# Changing a Minibinder Against Dihydroneopterin Aldolase

The target is dihydroneopterin aldolase from *Bradyrhizobium canariense*.

Target sequence: MVCLKPDSSRLVIFVRELDLPAHVGLYDHEHGHTQPLIFDVEVTLNGAGDEGISSTVDYDKIVRIVQDVLAKGHHLLLETIAKRVCAELFEDHRVKQINVRITKPSALKLARSAGIVWSESR

Starting binder sequence: NEERERRNRMKTREFLDVLDYYDMKVGKAWKKGDKKEAEKYIKQFLEVNKAFKEFEAEVAKQQ

Modelled complex:
């Protein structure tokens, strides 16, 4: 090896279609009841990932963070849920990029679903 | 610069904490059936969220 290269490896850990009950929404009729939210979360780690045990913990960590964010109470907007999830995930200094999709099934009469995608890097 | 990025992360968390506070106030108001109180706190929430988006836009200009 003639020179040292920067570490360009990356690992994407993801959870798809995480279906959780949530207190969410702006409208009067949305308060006091839960409704399902569907999460798709991708987390990109800088450098070589931890081999083996860490990837299982990383999946569990993503799920636990989403659950903890939702458990804080009623959330008026989907985007603040996504940003809070990102803030908690970024506590792991290995995390470089996060993509969060939140889907609210049957949110509209004429659409099968509606939602947001929030992407954040550092 | 790492120090600027750290300050931006701290500020982001501060905005999110304030939004969480108003989320909680709205939930409590609805639980009591106090629609006027809930609408007041929704307005406050939306004003803070607007300020947060403006902050995010300013951070984006630093890139």
């Amino acid at each position: 090896m003639v020179c040292l290269k920067p570490d360009s490896s990356r690992l994407v850990i993801f959870v798809r279609e995480l279906d959780l009950p949530a207190h969410v929404g702006l409208y009067d009729h949305e308060h006091g009841h839960t409704q399902p939210l569907i999460f798709d979360v991708e987390v990109t780690l800088n450098g070589a990932g931890d081999e083996g045990i860490s990837s299982t913990v990383d999946y569990d960590k993503i799920v636990r963070i989403v659950q903890d964010v939702l458990a804080k109470g009623h959330h008026l907007l989907l985007e603040t849920i996504a940003k809070r999830v990102c803030a908690e995930l970024f506590e792991d200094h290995r995390v470089k990029q996060i993509n969060v999709r939140i889907t609210k099934p049957s949110a509209l009469k004429l659409a099968r679903s509606a939602g947001i995608v929030w992407s954040e890097s550092r | 610069n790492e120090e600027r990025e750290r300050r931006n992360r701290m500020k982001t968390r501060e905005f999110l904490d304030v939004l969480d506070y108003y989320d909680m106030k709205v939930g409590k108001a609805w639980k009591k059936g106090d629609k006027k109180e809930a609408e007041k706190y929704i307005k406050q929430f939306l004003e803070v969220n607007k300020a947060f988006k403006e902050f995010e836009a300013e951070v984006a200009k630093q890139q």

Every structure and outcome here is a computed prediction, with nothing measured in a laboratory.

## L16Y

Leu16, on the binder's first helix, rests against target Lys83 and Arg84. On this prediction, L16Y would make binding weaker, so the starting sequence remains the working design.

Tyrosine keeps only the packing with Arg84, and binder Arg13 and Asp17 each lose a salt bridge. Its long, hydroxyl-tipped side chain may fit poorly against the hydrocarbon stems of the two target residues.

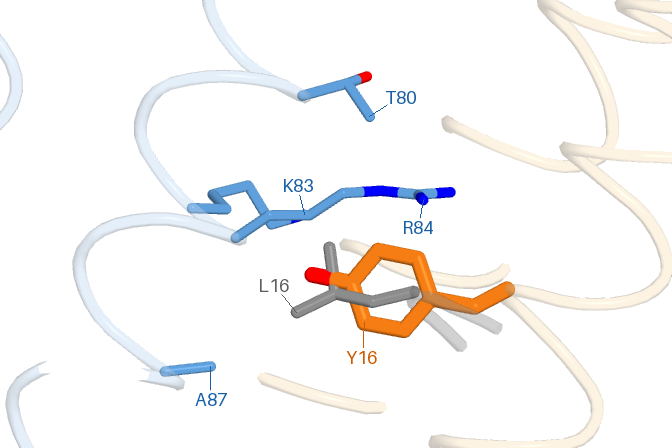
L16Y near target Lys83 and Arg84, with the old side chain gray, the new one orange and target residues blue. These views use one predicted model apiece and draw its polar contacts as dashes; the description keeps to bonds found in a majority of the models.

## L16W+V26M

This candidate changes Leu16 together with binder Val26, which touches target His31 and Leu76. Relative to the working design, the pair seems to strongly disfavor complex formation in the prediction, and is dropped.

No reliable bound arrangement emerges. Tryptophan may be too bulky, but its effect cannot be separated from methionine's.

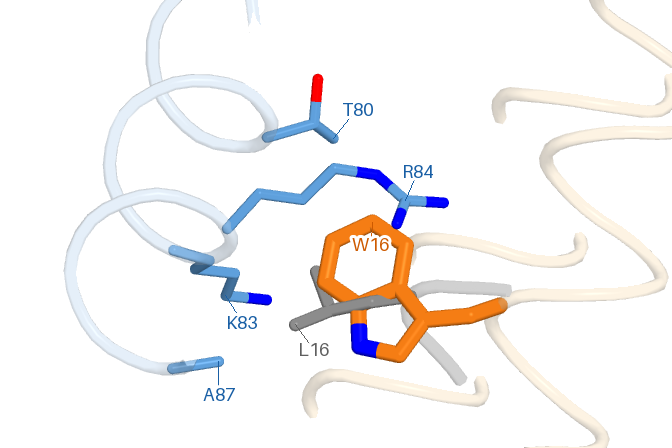
L16W beside target Thr80, Lys83, Arg84 and Ala87.

## M24K

Met24, on the binder's first helix, has no lasting target contact. The M24K variant is predicted to gain affinity and becomes the working design.

Lysine only brushes target Lys72, and binder Asp17 loses its salt bridge to target Arg84. These contacts do not explain the gain.

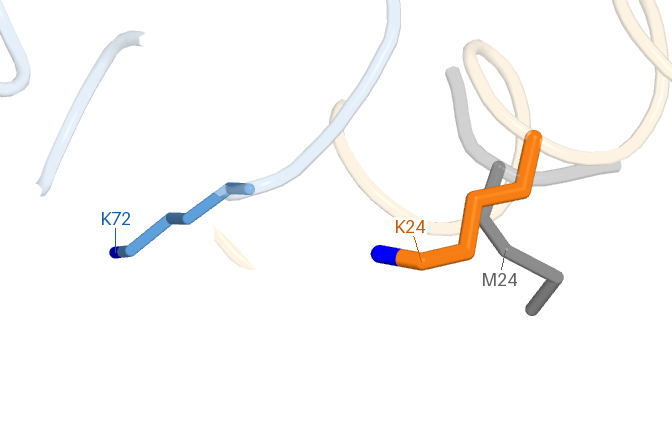
M24K and target Lys72.

## L16F

Binder Leu16 still lies against target Lys83 and Arg84. As modelled, L16F would make binding no different, so leucine stays.

Phenylalanine keeps both contacts and reaches target Ala87, while binder Arg13 loses its bonds to target Ala87 and Glu91. A nonpolar ring appears tolerable, with gains and losses perhaps cancelling.

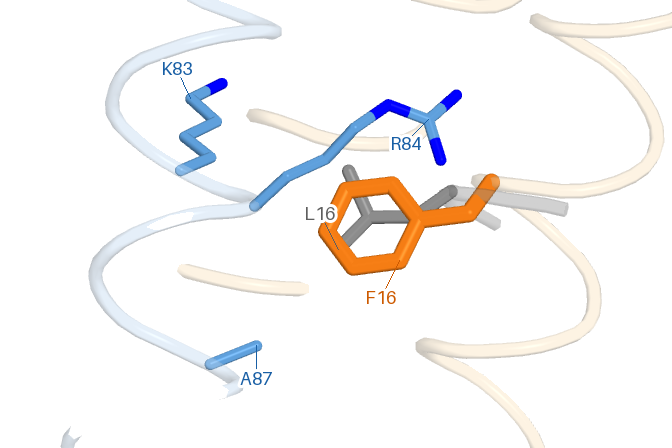
L16F among target Lys83, Arg84 and Ala87.

## N49L+F52E

On the binder's second helix, Asn49 hydrogen-bonds to target Glu79 and Phe52 leans on target Lys83. N49L+F52E is predicted to strongly disfavor complex formation and is set aside.

Leu49 only grazes the target, while Glu52 forms a salt bridge with Lys83. That charge pair may be a poor exchange for aromatic packing and a hydrogen bond, though neither change is tested alone.

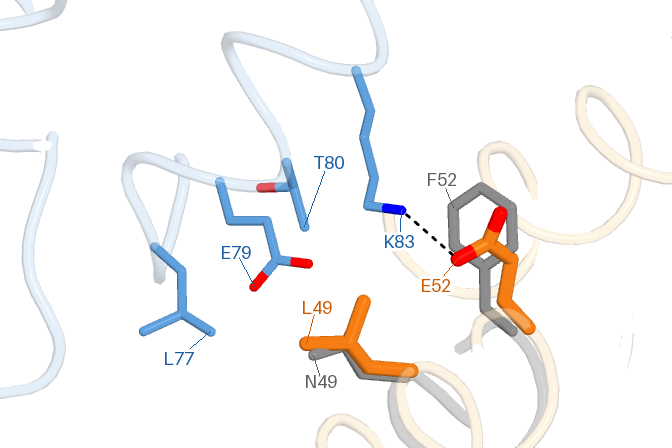
N49L+F52E facing target Leu77, Glu79, Thr80 and Lys83.

## L16V

Valine replaces binder Leu16 against target Lys83 and Arg84. The L16V variant is expected to lose a great deal of affinity, and leucine is retained.

The binder can no longer be placed with confidence. Valine is shorter than leucine or phenylalanine and less favorable in helices, so it may fall short of the target or unsettle the helix.

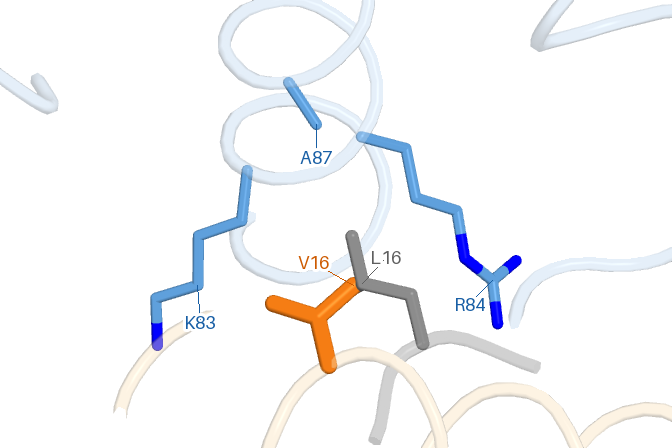
L16V beside target Lys83, Arg84 and Ala87.

## R13I+N49M

Binder Arg13 forms salt bridges with target Glu88 and Glu91 and hydrogen-bonds to the target's Ala87 backbone; binder Asn49 bonds to target Glu79. On this prediction, R13I+N49M would weaken binding, so neither is kept.

Ile13 scarcely reaches Ala87, while Met49 lies along target Glu79, Thr80 and Lys83. The added packing apparently fails to repay the lost polar bonds.

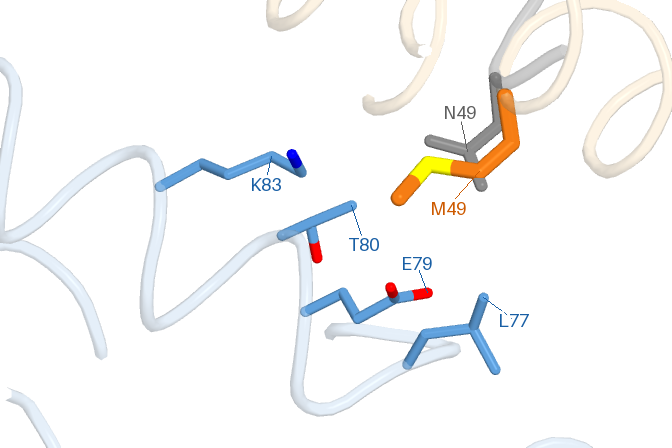
N49M with target Leu77, Glu79, Thr80 and Lys83.

## K24W

Binder Lys24 makes glancing contact with target Lys72. Relative to the working design, K24W seems to disfavor the modelled complex, and lysine stays.

Tryptophan finds no steady partner, although binder Asp20 gains a salt bridge to target Arg84. Leaving a large hydrophobic group exposed may be the cost.

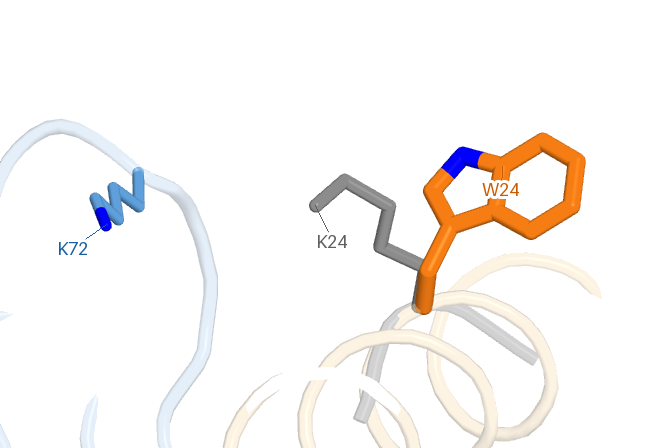
K24W near target Lys72.

## R13K+L19F

On the binder's first helix, Arg13 engages target Ala87, Glu88 and Glu91, while Leu19 skims target Thr80 and Arg84. The R13K+L19F variant is predicted to lose affinity and is discarded.

Phe19 settles on Thr80, but Lys13 holds no steady contact, and binder Gln-free helix packing at Asp23 against target Leu76 is lost. The missing contacts may matter, but the loss cannot be assigned to either change alone.

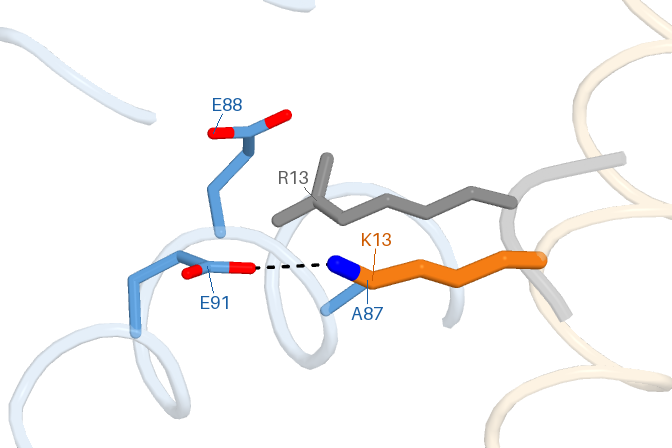
R13K opposite target Ala87, Glu88 and Glu91.

## L19Y

Here binder Leu19, lightly touching target Thr80 and Arg84, changes alone. By this calculation, L19Y would make binding no different, so it is not adopted.

Tyrosine meets target Thr80 and Lys83 and hydrogen-bonds to the latter. Binder Leu16 loses its packing with target Arg84, however, suggesting that one contact comes at another's expense.

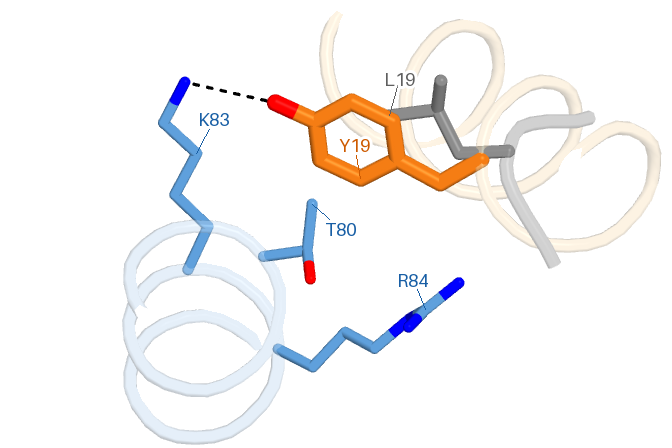
L19Y among target Thr80, Lys83 and Arg84.

## G27Q+E56L

Gly27, on the binder's first helix, just reaches target His31; Glu56, on the second, packs and forms a salt bridge with target Lys83. G27Q+E56L is computed to strongly disfavor complex formation and is dropped.

Gln27 meets target His74, and Leu56 touches target Lys83, Trp118 and Glu120. Lys83 loses both the salt bridge and its packing with binder Leu16, a plausible cause, though the two changes are not separated.

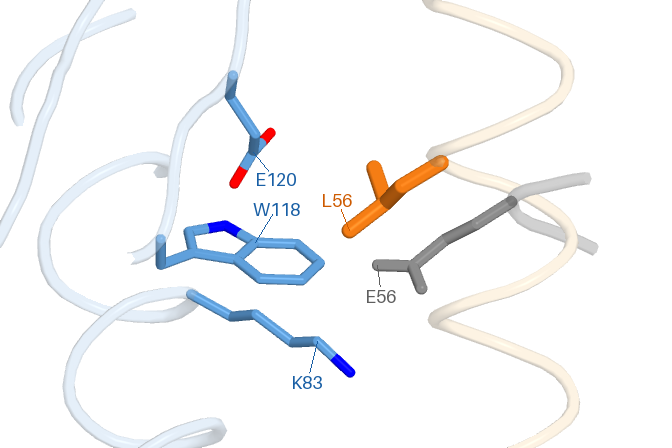
E56L beside target Lys83, Trp118 and Glu120.

## D23Q+K24E

Binder Asp23 sits against the target's His74, His75 and Leu76 loop, bonds to the Leu76 backbone and pairs with target Arg84. Binder Lys24 grazes target Lys72. The D23Q+K24E variant is expected to gain affinity, and both changes enter the working design.

Gln23 keeps the backbone bond, while Glu24 has no steady contact. Binder Asp17 and Asp20 now form salt bridges with Arg84. A better arrangement of charges around that arginine may explain the pair's benefit.

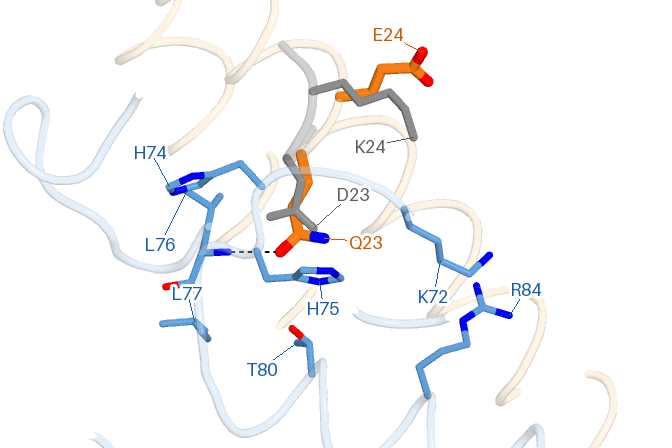
D23Q+K24E near target Lys72, His74, His75, Leu76 and Arg84.

## R9H+G27M

On the binder's first helix, Arg9 lies near the similarly charged target Arg122, and Gly27 hardly touches target His31. On this prediction, R9H+G27M would make binding stronger, and both are carried forward.

His9 rests on target Ala87 and hydrogen-bonds to target Glu91. Met27 lies against target His31 and His74, while binder Trp30 gains target Leu26, Tyr27 and His74. Reduced repulsion and fuller loop packing could both contribute.

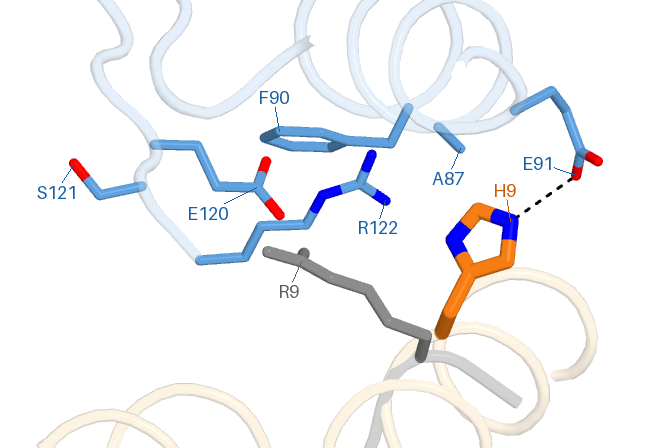
R9H with target Ala87, Glu91 and Arg122.

## W30M

Binder Trp30 now spreads across target Leu26, Tyr27, Asp28, His31, His74 and Leu76. Relative to the working design, W30M seems to leave predicted complex formation unaffected. Tryptophan stays.

Methionine retains only Asp28 and His31. New salt bridges, from binder Asp20 to target Lys72 and binder Lys35 to target Asp28, may compensate.

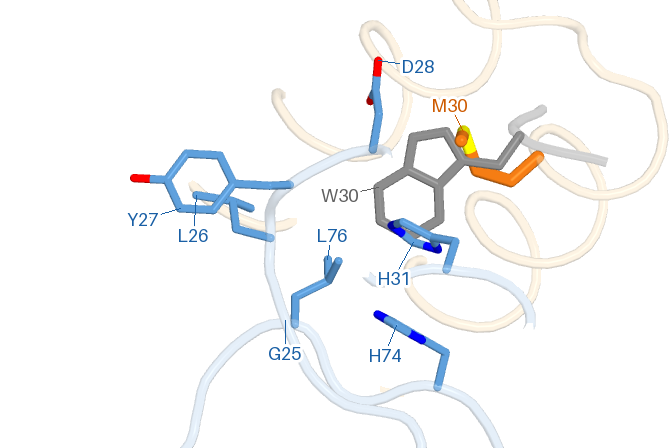
W30M against target Leu26, Tyr27, Asp28, His31, His74 and Leu76.

## R13L+I42K

Binder Arg13 pairs with target Glu88 and Glu91 but lies near positive target Arg84. Ile42, on the binder's second helix, brushes target Leu26 and Leu76. The R13L+I42K variant is predicted to keep about the same affinity and is not adopted.

Leu13 makes only light contact, whereas Lys42 bonds to target Asp28, His31 and the Leu26 backbone. Polar bonds gained at one end may balance those lost at the other.

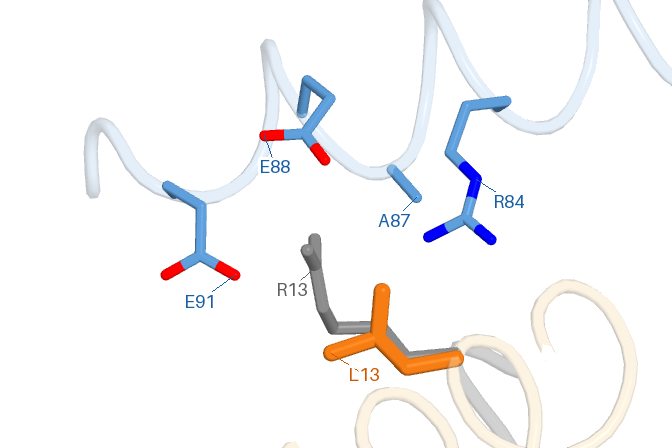
R13L near target Arg84, Ala87, Glu88 and Glu91.

## M27E

Binder Met27 contacts target His31 and His74. As modelled, M27E would make binding no different, so methionine remains.

Glutamate keeps His74, while binder Trp30 trades some loop packing for a hydrogen bond to His31. The position evidently does not require a hydrophobic side chain.

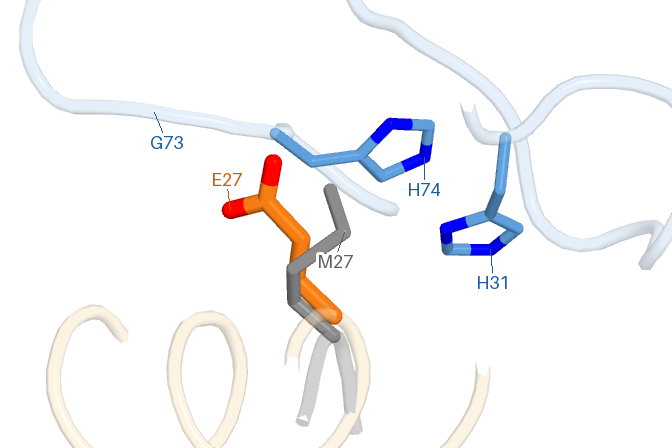
M27E beside target His31, Gly73 and His74.

## E5R+R13K

On the binder's first helix, Glu5 rests against target Arg122, and Arg13 pairs with target Glu88 and Glu91. E5R+R13K seems to leave predicted complex formation unaffected, and the working design stands.

Arg5 has no steady contact, but Lys13 retains the salt bridge to Glu91, and binder Asn49 regains its bond to target Glu79. These may be enough to cover the losses.

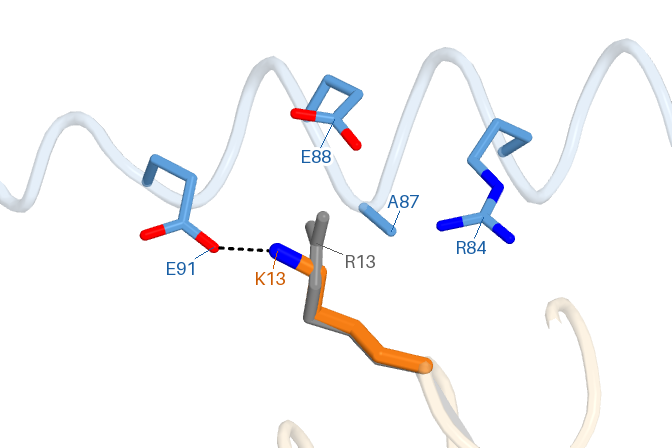
R13K with target Arg84, Ala87, Glu88 and Glu91.

## What the predictions favor

The best design carries R9H+D23Q+K24E+G27M, with Glu24 standing where the start had methionine. It is predicted to bind far better than the start, with a confidently modelled interface.

Final sequence: NEERERRNHMKTREFLDVLDYYQEKVMKAWKKGDKKEAEKYIKQFLEVNKAFKEFEAEVAKQQ

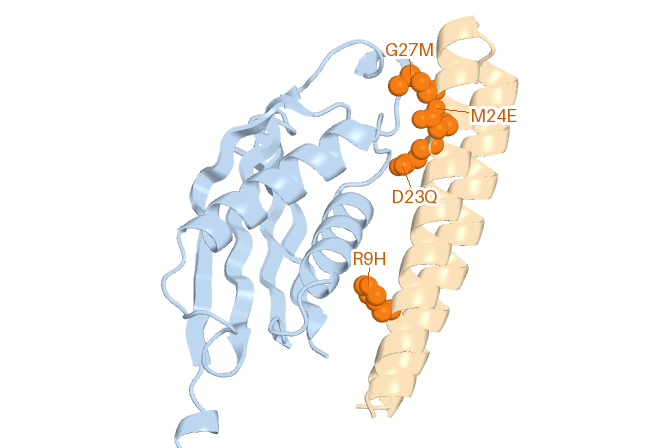
The final complex, with the target pale blue, the binder pale orange and side chains that differ from the start as orange spheres.

The predictions favor a binder that surrounds target Lys83 and Arg84 with both nonpolar packing and negative charge. Binder position 16 suits leucine or phenylalanine, Phe52 adds packing, and Asp17, Asp20 and Glu56 supply salt bridges. The target's glutamates take complementary partners in binder His9, Arg13 and Lys53, although Arg13 can be replaced in some combinations.

At the target's loops, the favored design places binder Gln23 where it hydrogen-bonds to the backbone, and nonpolar Val26 and Phe45 against target Leu76. Binder positions 27 and 30 are more forgiving, accepting methionine or glutamate and tryptophan or methionine, respectively. Binder position 24 appears to prefer a charged side chain despite making little contact.

The predictions argue against valine or tyrosine at binder position 16 and large hydrophobic residues at 24. Judging from paired changes only, they also disfavor giving up Phe52 or Glu56, or placing a positive charge at position 9 beside target Arg122.